# A helical minibinder against a Salinibacter ruber plasmid mobilization protein

The starting design is a 74-residue minibinder whose first helix lies along a largely hydrophobic face formed by two target helices, with its second helix touching the edge. The target is a plasmid mobilization protein from Salinibacter ruber, possibly a single domain of it. All structures here are models, and every effect on binding is calculated, not measured.

Target sequence: MAKKDQQLTVRVSEEEKREIERRAGAAGRSVSRYLAEAGLSDDGQMEEEKRAELMEELGDILEELQAIGTNVNQIAYRLNARKPVPPEAVERAAEAVEQASDVVIEAIEEVA

Starting design: SELEQQKKMAEILRTLIEIKEKLLEILKRLQEESGGDPELDRMPEVTQRGGDETIEVLEPLEEIIEEVEEEIEE

Predicted complex (target, then binder):
Amino acid sequence: MAKKDQQLTVRVSEEEKREIERRAGAAGRSVSRYLAEAGLSDDGQMEEEKRAELMEELGDILEELQAIGTNVNQIAYRLNARKPVPPEAVERAAEAVEQASDVVIEAIEEVA
Amino acid sequence: SELEQQKKMAEILRTLIEIKEKLLEILKRLQEESGGDPELDRMPEVTQRGGDETIEVLEPLEEIIEEVEEEIEE
Repeated sequence: MAKKDQQLTVRVSEEEKREIERRAGAAGRSVSRYLAEAGLSDDGQMEEEKRAELMEELGDILEELQAIGTNVNQIAYRLNARKPVPPEAVERAAEAVEQASDVVIEAIEEVA
Repeated sequence: SELEQQKKMAEILRTLIEIKEKLLEILKRLQEESGGDPELDRMPEVTQRGGDETIEVLEPLEEIIEEVEEEIEE
């Protein structure tokens, strides 16, 4: 938890003060918290662009995982049908899962 | 929205866990069927490492999934 030991001072008009207080209240935040969160987030379109890029990245990750899952299911099918299971197919599936795990962990850390 | 991102992440985590669990089952069955394919004799090292890494990742992921699902259901 980061220490909050720094201070910012701003001048606002009476109308600005009322509107900021109203918005912080509607959000269930103190004014200080509301302003810090607003200032740390980009306004509208920049935020939407970042979110769209993240959603696209998450979608790509999911598609890759689904492809890995299909490969693993094919291996399971071969085992159930008592067909030969090529060792390199199992090895590649294990490596793909490991790499996908790293990618997912990085995505979790980026969201957190 | 932030909620949609969390839902997508939960779906990704669940899919990853399902894949890892099925791969572990496959590897276990291959070890139990030892003596079938000589090239699979090389697999114990890969199987053991893959299994260990899967277990170490599963527990933290399950905790994260529970936290994300609680936030989604709010």

Each variant is built on, and compared with, the best design so far.

## The first helix and its surroundings

The first variant swaps binder isoleucine 26 to histidine, replacing a side chain that rests on target Ile75 and Ala76. It is a poorer predicted binder, with no reliable placement on the target. A polar ring probably suits this nonpolar patch badly.

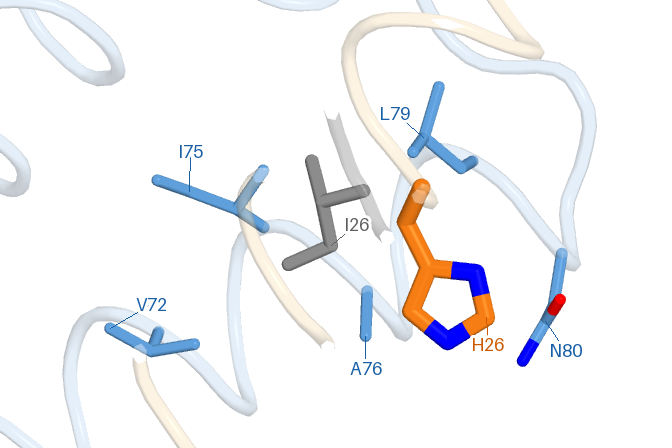
Isoleucine 26 to histidine, overlaid on the earlier pose near target Ile75 and Ala76, with the old side chain gray, the new one orange and target residues blue. These views use one predicted model apiece and draw its polar contacts as dashes; the text follows the consensus of the predictions, so the two can differ.

On the second helix, glutamate 39 to phenylalanine, glutamate 53 to glutamine and leucine 61 to glutamine replace residues with no consistent target contact. The predicted effect is negative. The binding mode becomes uncertain, and the contacts offer no explanation.

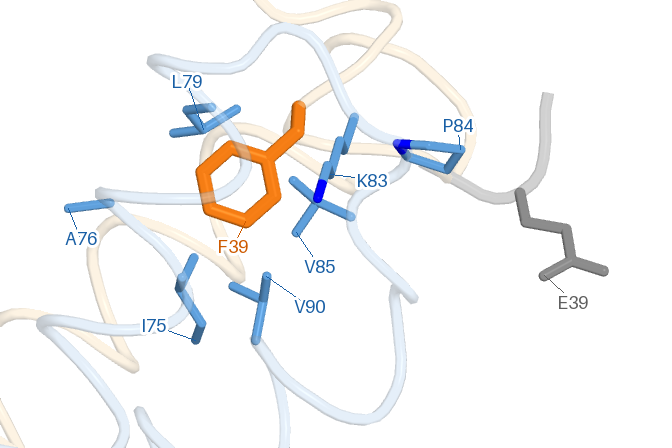
Glutamate 39 to phenylalanine, overlaid on the earlier pose near target Leu79, Val85 and Val90.

Leucine 16 to valine comes with glutamate 33 to serine and leucine 61 to alanine. Binder Leu16 sits against target Leu65, Ser101 and Val104, Glu33 grazes target Leu79, and Leu61 has no regular partner. The combination is computed to be unfavorable and yields no dependable pose. Valine may be too short to fill the central site.

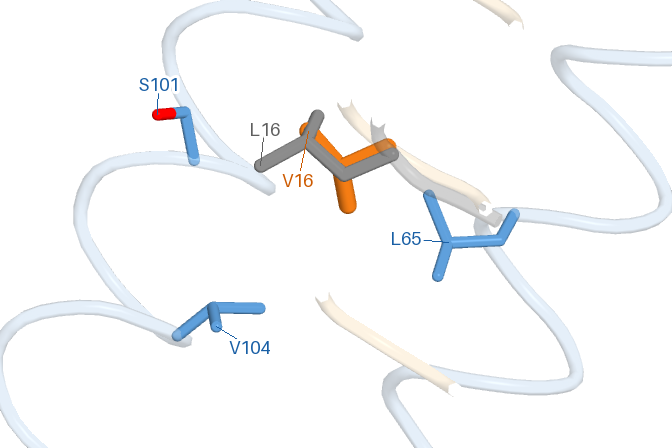
Leucine 16 to valine beside target Leu65, Ser101 and Val104.

The next variant combines lysine 8 to methionine, lysine 20 to glutamate and aspartate 37 to glutamine. Binder Lys8 lies on target Met55 and Leu58, Lys20 touches target Val97 and hydrogen-bonds to Ser101, and Asp37 is in a loop without stable contact. This is a poorer predicted binder, and its position is unresolved. Disturbing the bond to Ser101 is one possible cause.

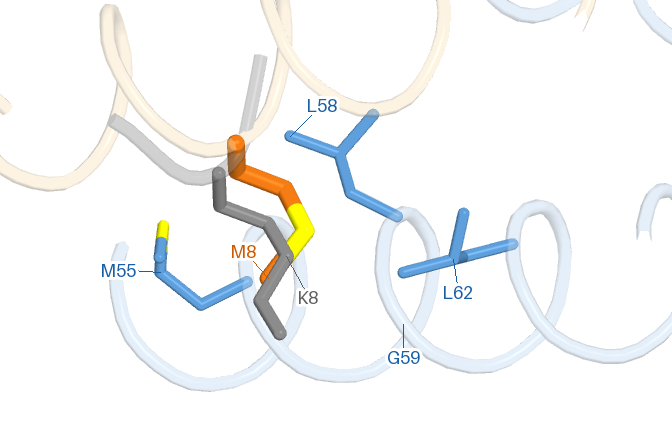
Lysine 8 to methionine beside target Met55 and Leu58.

Leucine 16 to isoleucine revisits the site at target Leu65, Ser101 and Val104, alongside aspartate 37 to proline and arginine 42 to leucine, both at positions without lasting contact. The predicted effect is negative, with no trustworthy pose. Isoleucine's branch near the backbone may fit poorly, or proline may strain the loop.

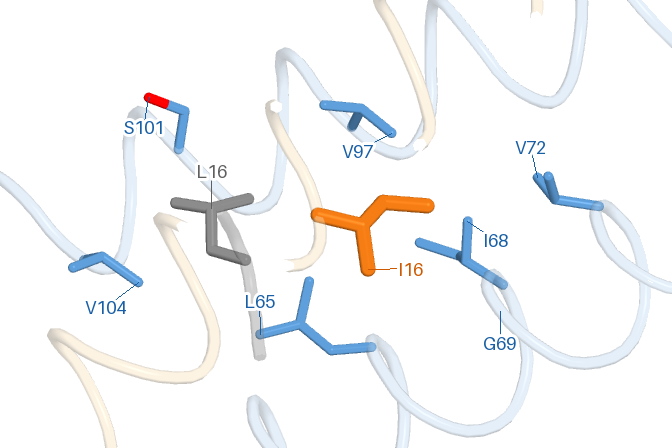
Leucine 16 to isoleucine among target Leu65, Val97, Ser101 and Val104.

Lysine 20 to alanine, leucine 27 to valine and glutamate 33 to phenylalanine alter residues that meet target Val97 and Ser101, Val90 and, lightly, Leu79, respectively. Together they are computed to be unfavorable. No clear pose emerges, perhaps because alanine cannot bond to Ser101 and valine has less reach.

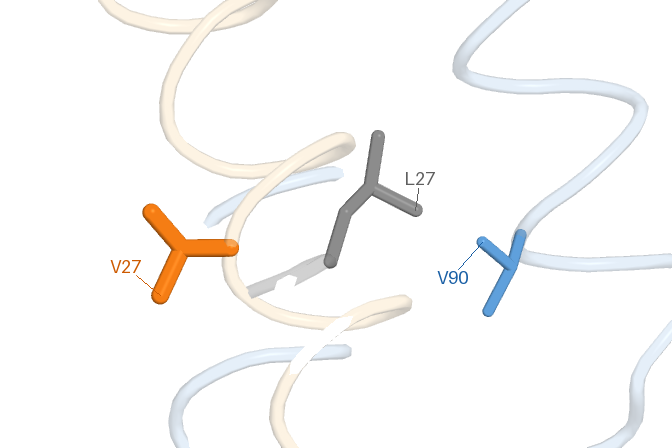
Leucine 27 to valine, overlaid on the earlier pose near target Val90.

Another variant makes the swaps methionine 9 to lysine, lysine 22 to methionine and leucine 30 to asparagine. Binder Met9 covers target Ala107 and Ile108, Lys22 touches target Val72 and hydrogen-bonds to Asn73, and Leu30 meets target Val90. It is a poorer predicted binder and cannot be placed with confidence. Two polar side chains at hydrophobic contacts are a plausible cause.

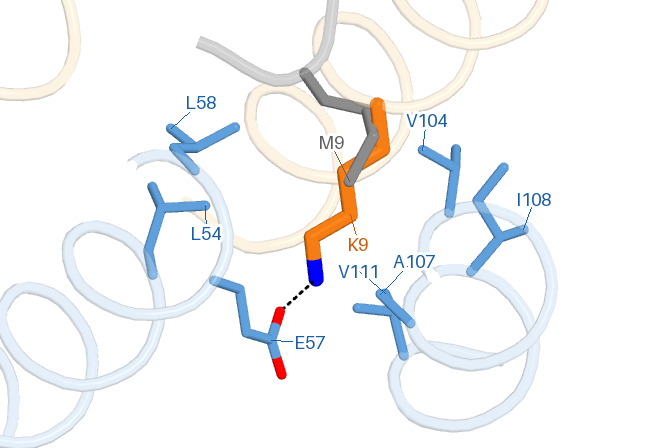
Methionine 9 to lysine near target Ala107, Ile108 and Val111.

## The edge at target Glu91

Methionine 43 to tyrosine changes a second-helix residue that touches only target Glu91. The predicted effect is positive, and the variant becomes the best design so far. Tyrosine lies across target Glu91, Ala94 and Glu95 and hydrogen-bonds to Glu95. Elsewhere, binder Ile19 gains target Ile68 while Lys22 loses target Val72. A broad ring with a hydroxyl tip appears well suited to this acidic edge.

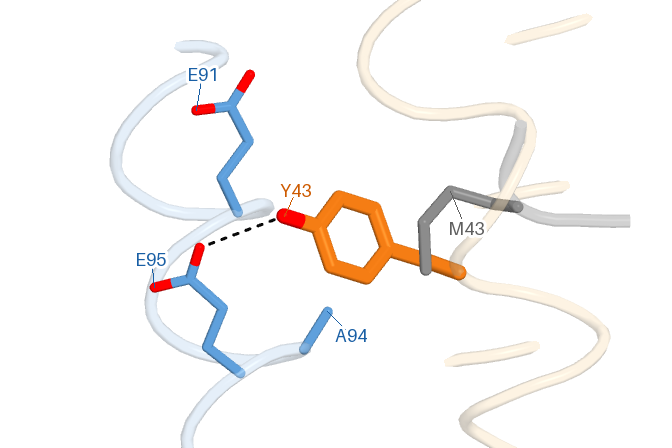
Methionine 43 to tyrosine beside target Glu91, Ala94 and Glu95.

## Along the hydrophobic face

Glutamate 2 to methionine, leucine 13 to alanine and isoleucine 26 to valine are tried together. Binder Glu2 has no regular contact, Leu13 touches target Ile108, and Ile26 now spans target Val72, Ile75, Ala76 and Leu79. The set is computed to be favorable and is carried forward. Met2 brushes target Arg51, Ala13 only skims Ile108, and Val26 keeps Ala76 and Leu79. Neighboring contacts shift, and binder Asp37 reaches target Pro87. Smaller nonpolar side chains may let the helix settle differently, although no single swap can be credited.

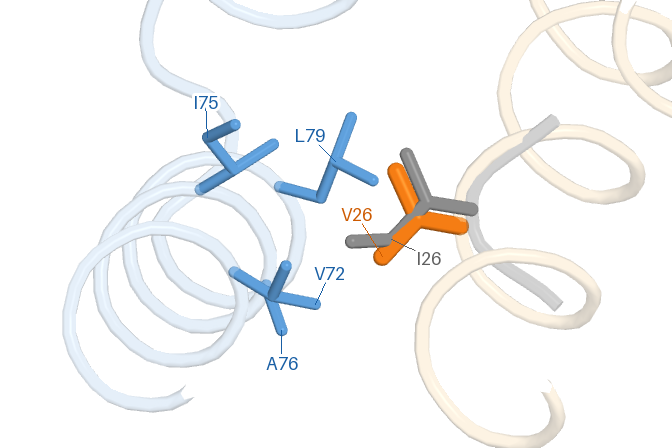
Isoleucine 26 to valine beside target Val72, Ile75, Ala76 and Leu79.

Glutamine 5 to leucine and methionine 9 to alanine accompany valine 57 to alanine. Binder Gln5 touches target Arg51 and Met55, Met9 touches target Leu58, Ile108 and Val111, and Val57 touches target Ile105, Ile108 and Glu109. The result is a better predicted binder, and all three swaps are kept. Leu5 adds target Leu54, Ala9 retains only light contacts, and Ala57 keeps Ile108. Binder Gln6 now hydrogen-bonds to the backbone of target Val111, and Thr15 meets target Leu65. Less bulk around Ile108 may allow a closer approach.

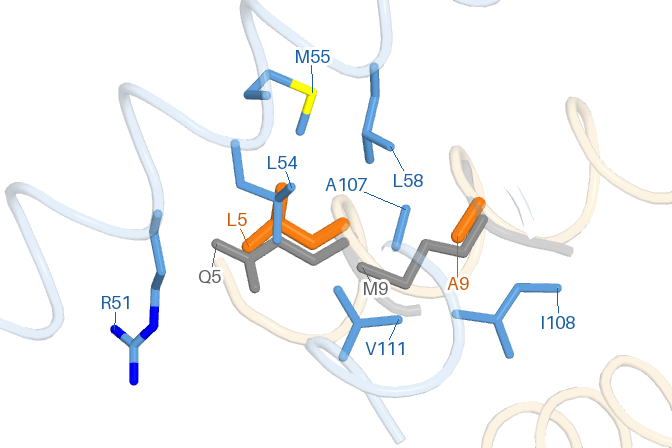
Glutamine 5 to leucine and methionine 9 to alanine near target Leu54, Met55, Leu58 and Ile108.

Leucine 61 to valine shortens a binder residue that by now rests on target Ile108. The predicted effect is negative. Valine touches target Ala112 instead, and although binder Ala9 and Ala13 gain contact with Ile108, Asp37 loses target Pro87. Leucine's reach and greater helix propensity may both matter.

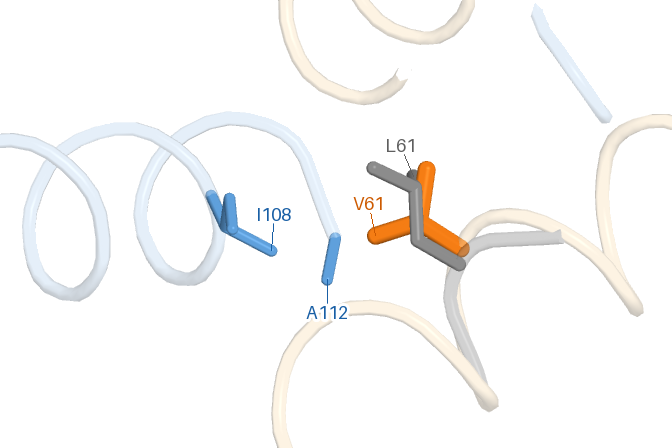
Leucine 61 to valine beside target Ile108 and Ala112.

The following variant joins lysine 20 to glutamine, leucine 23 to methionine and arginine 29 to serine. Binder Lys20 contacts target Val97 and Ser101, Leu23 lies on target Ala94 and Val97, and Arg29 hydrogen-bonds to target Asn80 and the Leu79 backbone. The change is computed to be favorable, giving a new best design so far. Gln20 preserves the Ser101 bond, Met23 extends to target Val72 and Ala93, and Ser29 lets go of the target. Flexible methionine may fill the space between the target helices well enough to offset the lost arginine bonds.

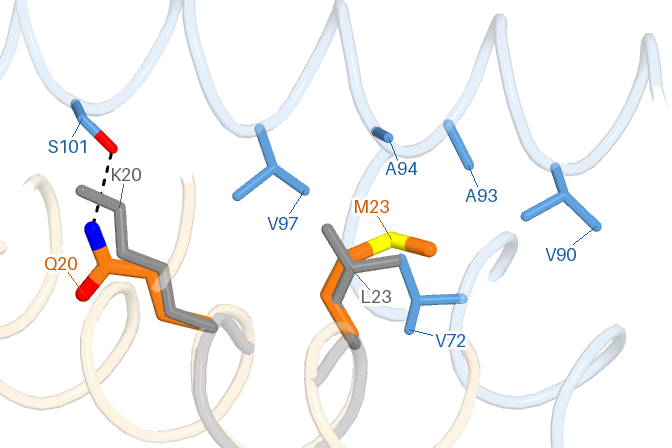
Leucine 23 to methionine and lysine 20 to glutamine near target Val72, Ala93, Val97 and Ser101.

Methionine 23 to lysine alters that contact with target Val72, Ala93, Ala94 and Val97, while alanine 57 to glycine and leucine 61 to alanine alter two contacts with target Ile108. This is a much poorer predicted binder, with no convincing pose. Burying a charge is likely costly, and the other swaps may loosen the second helix.

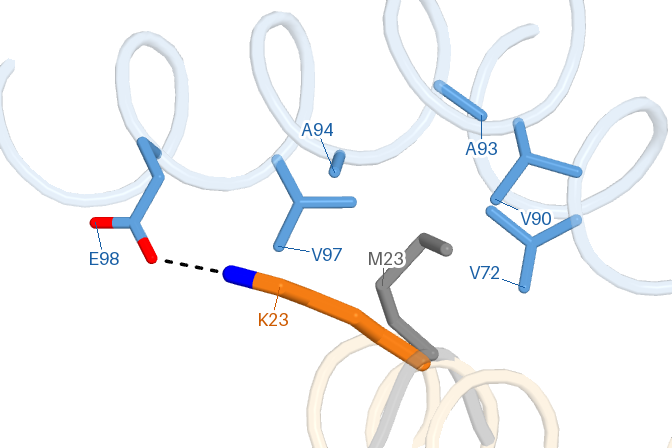
Methionine 23 to lysine among target Val72, Ala93, Ala94 and Val97.

## The flanks and the second helix

Glutamate 11 to lysine, leucine 40 to valine and tyrosine 43 to phenylalanine come next. Binder Glu11 grazes target Leu62, Leu40 touches target Val90 and Glu91, and Tyr43 holds the edge at target Glu95. The predicted effect is strongly negative. The binder adopts another pose, with Val40 on target Met55, Phe43 on target Leu58, Gly59 and Leu62, and Lys11 free. Losing the tyrosine hydroxyl may remove an orienting bond, though that swap is not tested alone.

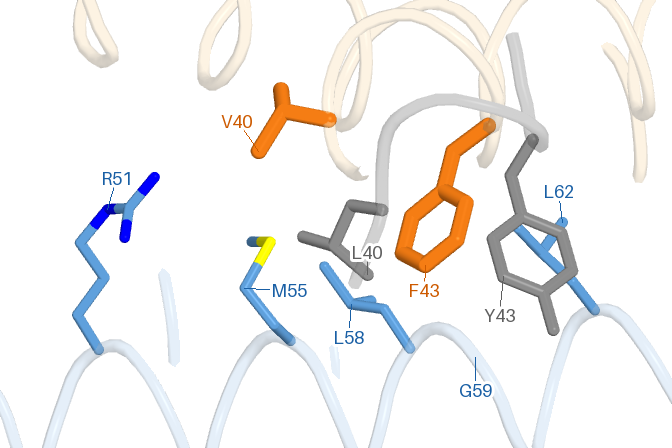
Tyrosine 43 to phenylalanine and leucine 40 to valine, shown in the variant's pose near target Met55, Leu58 and Leu62.

Leucine 5 to phenylalanine is combined with threonine 47 to leucine and threonine 54 to tryptophan. Binder Leu5 covers target Arg51, Leu54 and Met55, while the threonines lightly touch target Val97 and Ile105, respectively. The variant is computed to be highly unfavorable. Yet Phe5 adds target Leu58 and Val111, Leu47 lies on target Val97 and Glu98, and Trp54 meets target Val104 and Ile105 and bonds to Ser101. These extra contacts do not explain the result, though crowding might.

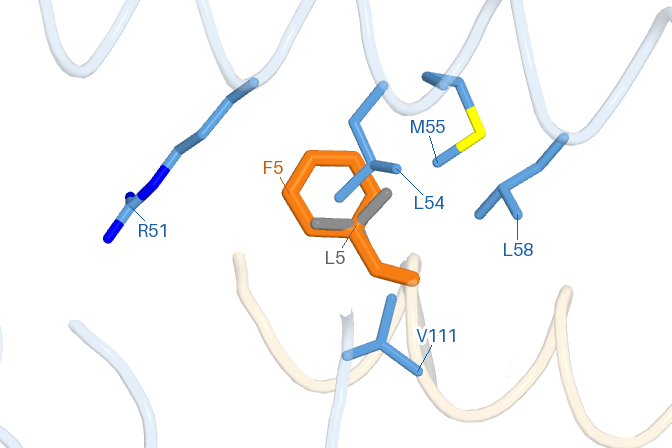
Leucine 5 to phenylalanine near target Leu54, Met55, Leu58 and Val111.

## The center, around target Leu65

Leucine 16 to glutamate is made with leucine 27 to valine and glutamate 53 to aspartate. Binder Leu16 sits among target Leu65, Ala100, Ser101 and Val104, while Leu27 and Glu53 skim target Val90 and Ile105, respectively. A far poorer predicted binder results. In an altered pose, Glu16 bonds to the backbone of target Gly69, Val27 loses contact, and Asp53 brushes target Asn73 and Tyr77. The hydrophobic center probably disfavors a charge.

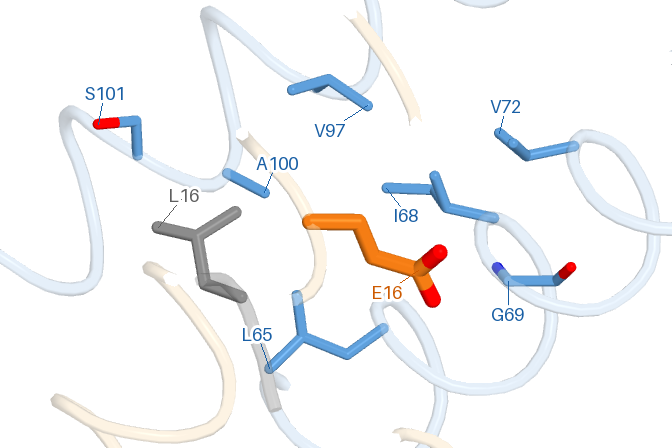
Leucine 16 to glutamate near target Leu65, Gly69 and Val97.

Leucine 16 to tryptophan changes the same central contact on its own. The predicted effect is large and negative. Tryptophan keeps leucine's partners and adds target Val97, but binder Thr15 loses target Leu65 and Gln20 loses its bond to target Ser101. The large ring seems to wedge its neighbors away.

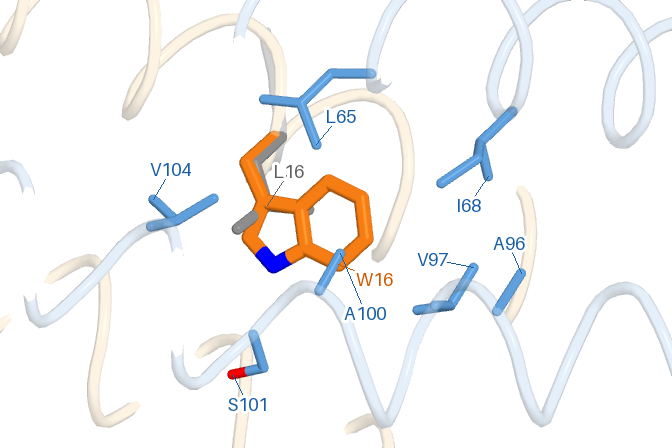
Leucine 16 to tryptophan among target Leu65, Val97, Ser101 and Val104.

Leucine 16 to asparagine, glutamine 20 to tyrosine and methionine 23 to tyrosine replace the contacts centered on target Leu65, Ser101 and Val97. They are computed to be very unfavorable. The pose changes, with Asn16 on target Val97, Tyr20 bonded to the target Leu65 backbone, and Tyr23 bonded to the target Leu58 backbone. A polar residue and two large rings probably cannot fit the original arrangement.

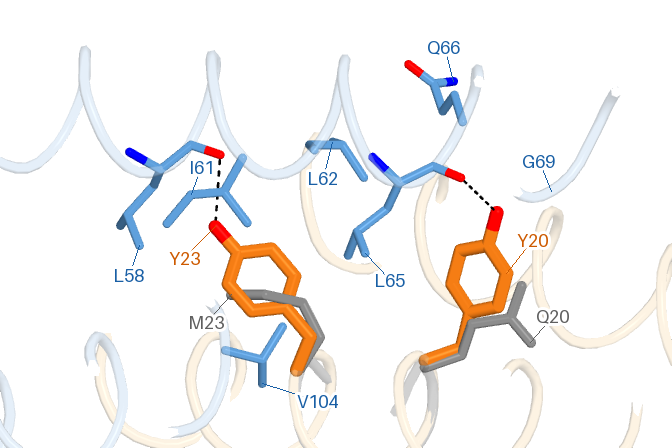
Methionine 23 to tyrosine and glutamine 20 to tyrosine, shown in the variant's pose near target Leu58, Leu62 and Leu65.

Isoleucine 19 to lysine replaces a side chain lying on target Leu65 and Gly69. The variant is a much poorer predicted binder and has no well-defined pose. This nonpolar surface likely offers nothing to compensate for covering a charge.

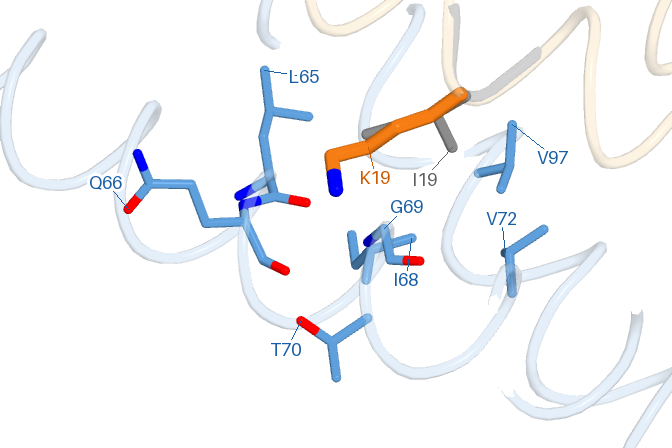
Isoleucine 19 to lysine, overlaid on the earlier pose near target Leu65, Gly69 and Val72.

## The complex as a whole

The best design overall is the variant that introduces Gln20, Met23 and Ser29. It also carries Met2, Leu5, Ala9, Ala13, Val26, Tyr43 and Ala57. It is a far better predicted binder than the starting design, and its interface is modelled with confidence.

Final design: SMLELQKKAAEIARTLIEIQEKMLEVLKSLQEESGGDPELDRYPEVTQRGGDETIEALEPLEEIIEEVEEEIEE

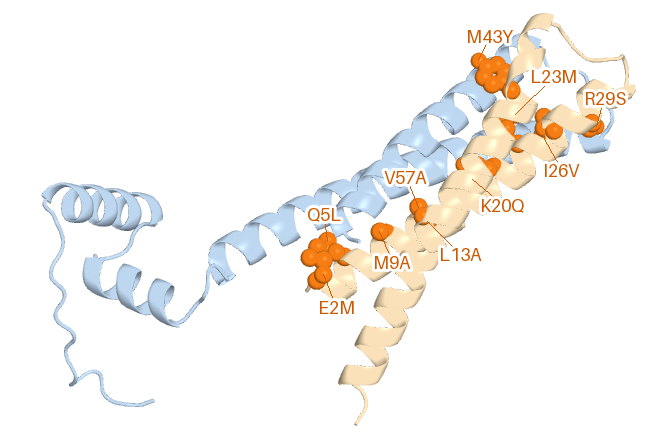
The final complex, with the target pale blue, the binder pale orange and side chains that differ from the start as orange spheres.

The predictions favor a continuous stripe of medium-sized nonpolar side chains on the binder's first helix: Leu5, Ile12, Leu16, Ile19, Met23, Val26 and Leu30. These run from target Leu54 through Leu65 and Val97 to Leu79 and Val90. Small residues at binder positions 9, 13 and 57 appear to suit the area around target Ile108, with leucine preferred to valine at 61, although the alanines are only tested alongside other swaps.

Polar contacts border this stripe. Binder Gln6 bonds to the target Val111 backbone, Gln20 to target Ser101 and Tyr43 to target Glu95, while Arg42 forms a salt bridge with target Glu98. The tyrosine has the clearest support, because its predicted gain comes from a single swap.

The predictions argue against charged or polar residues within the stripe, especially at binder positions 16, 19, 23 and 26, and against tryptophan at 16. On this target, added bulk can bring more contacts and still give a poorer predicted binder.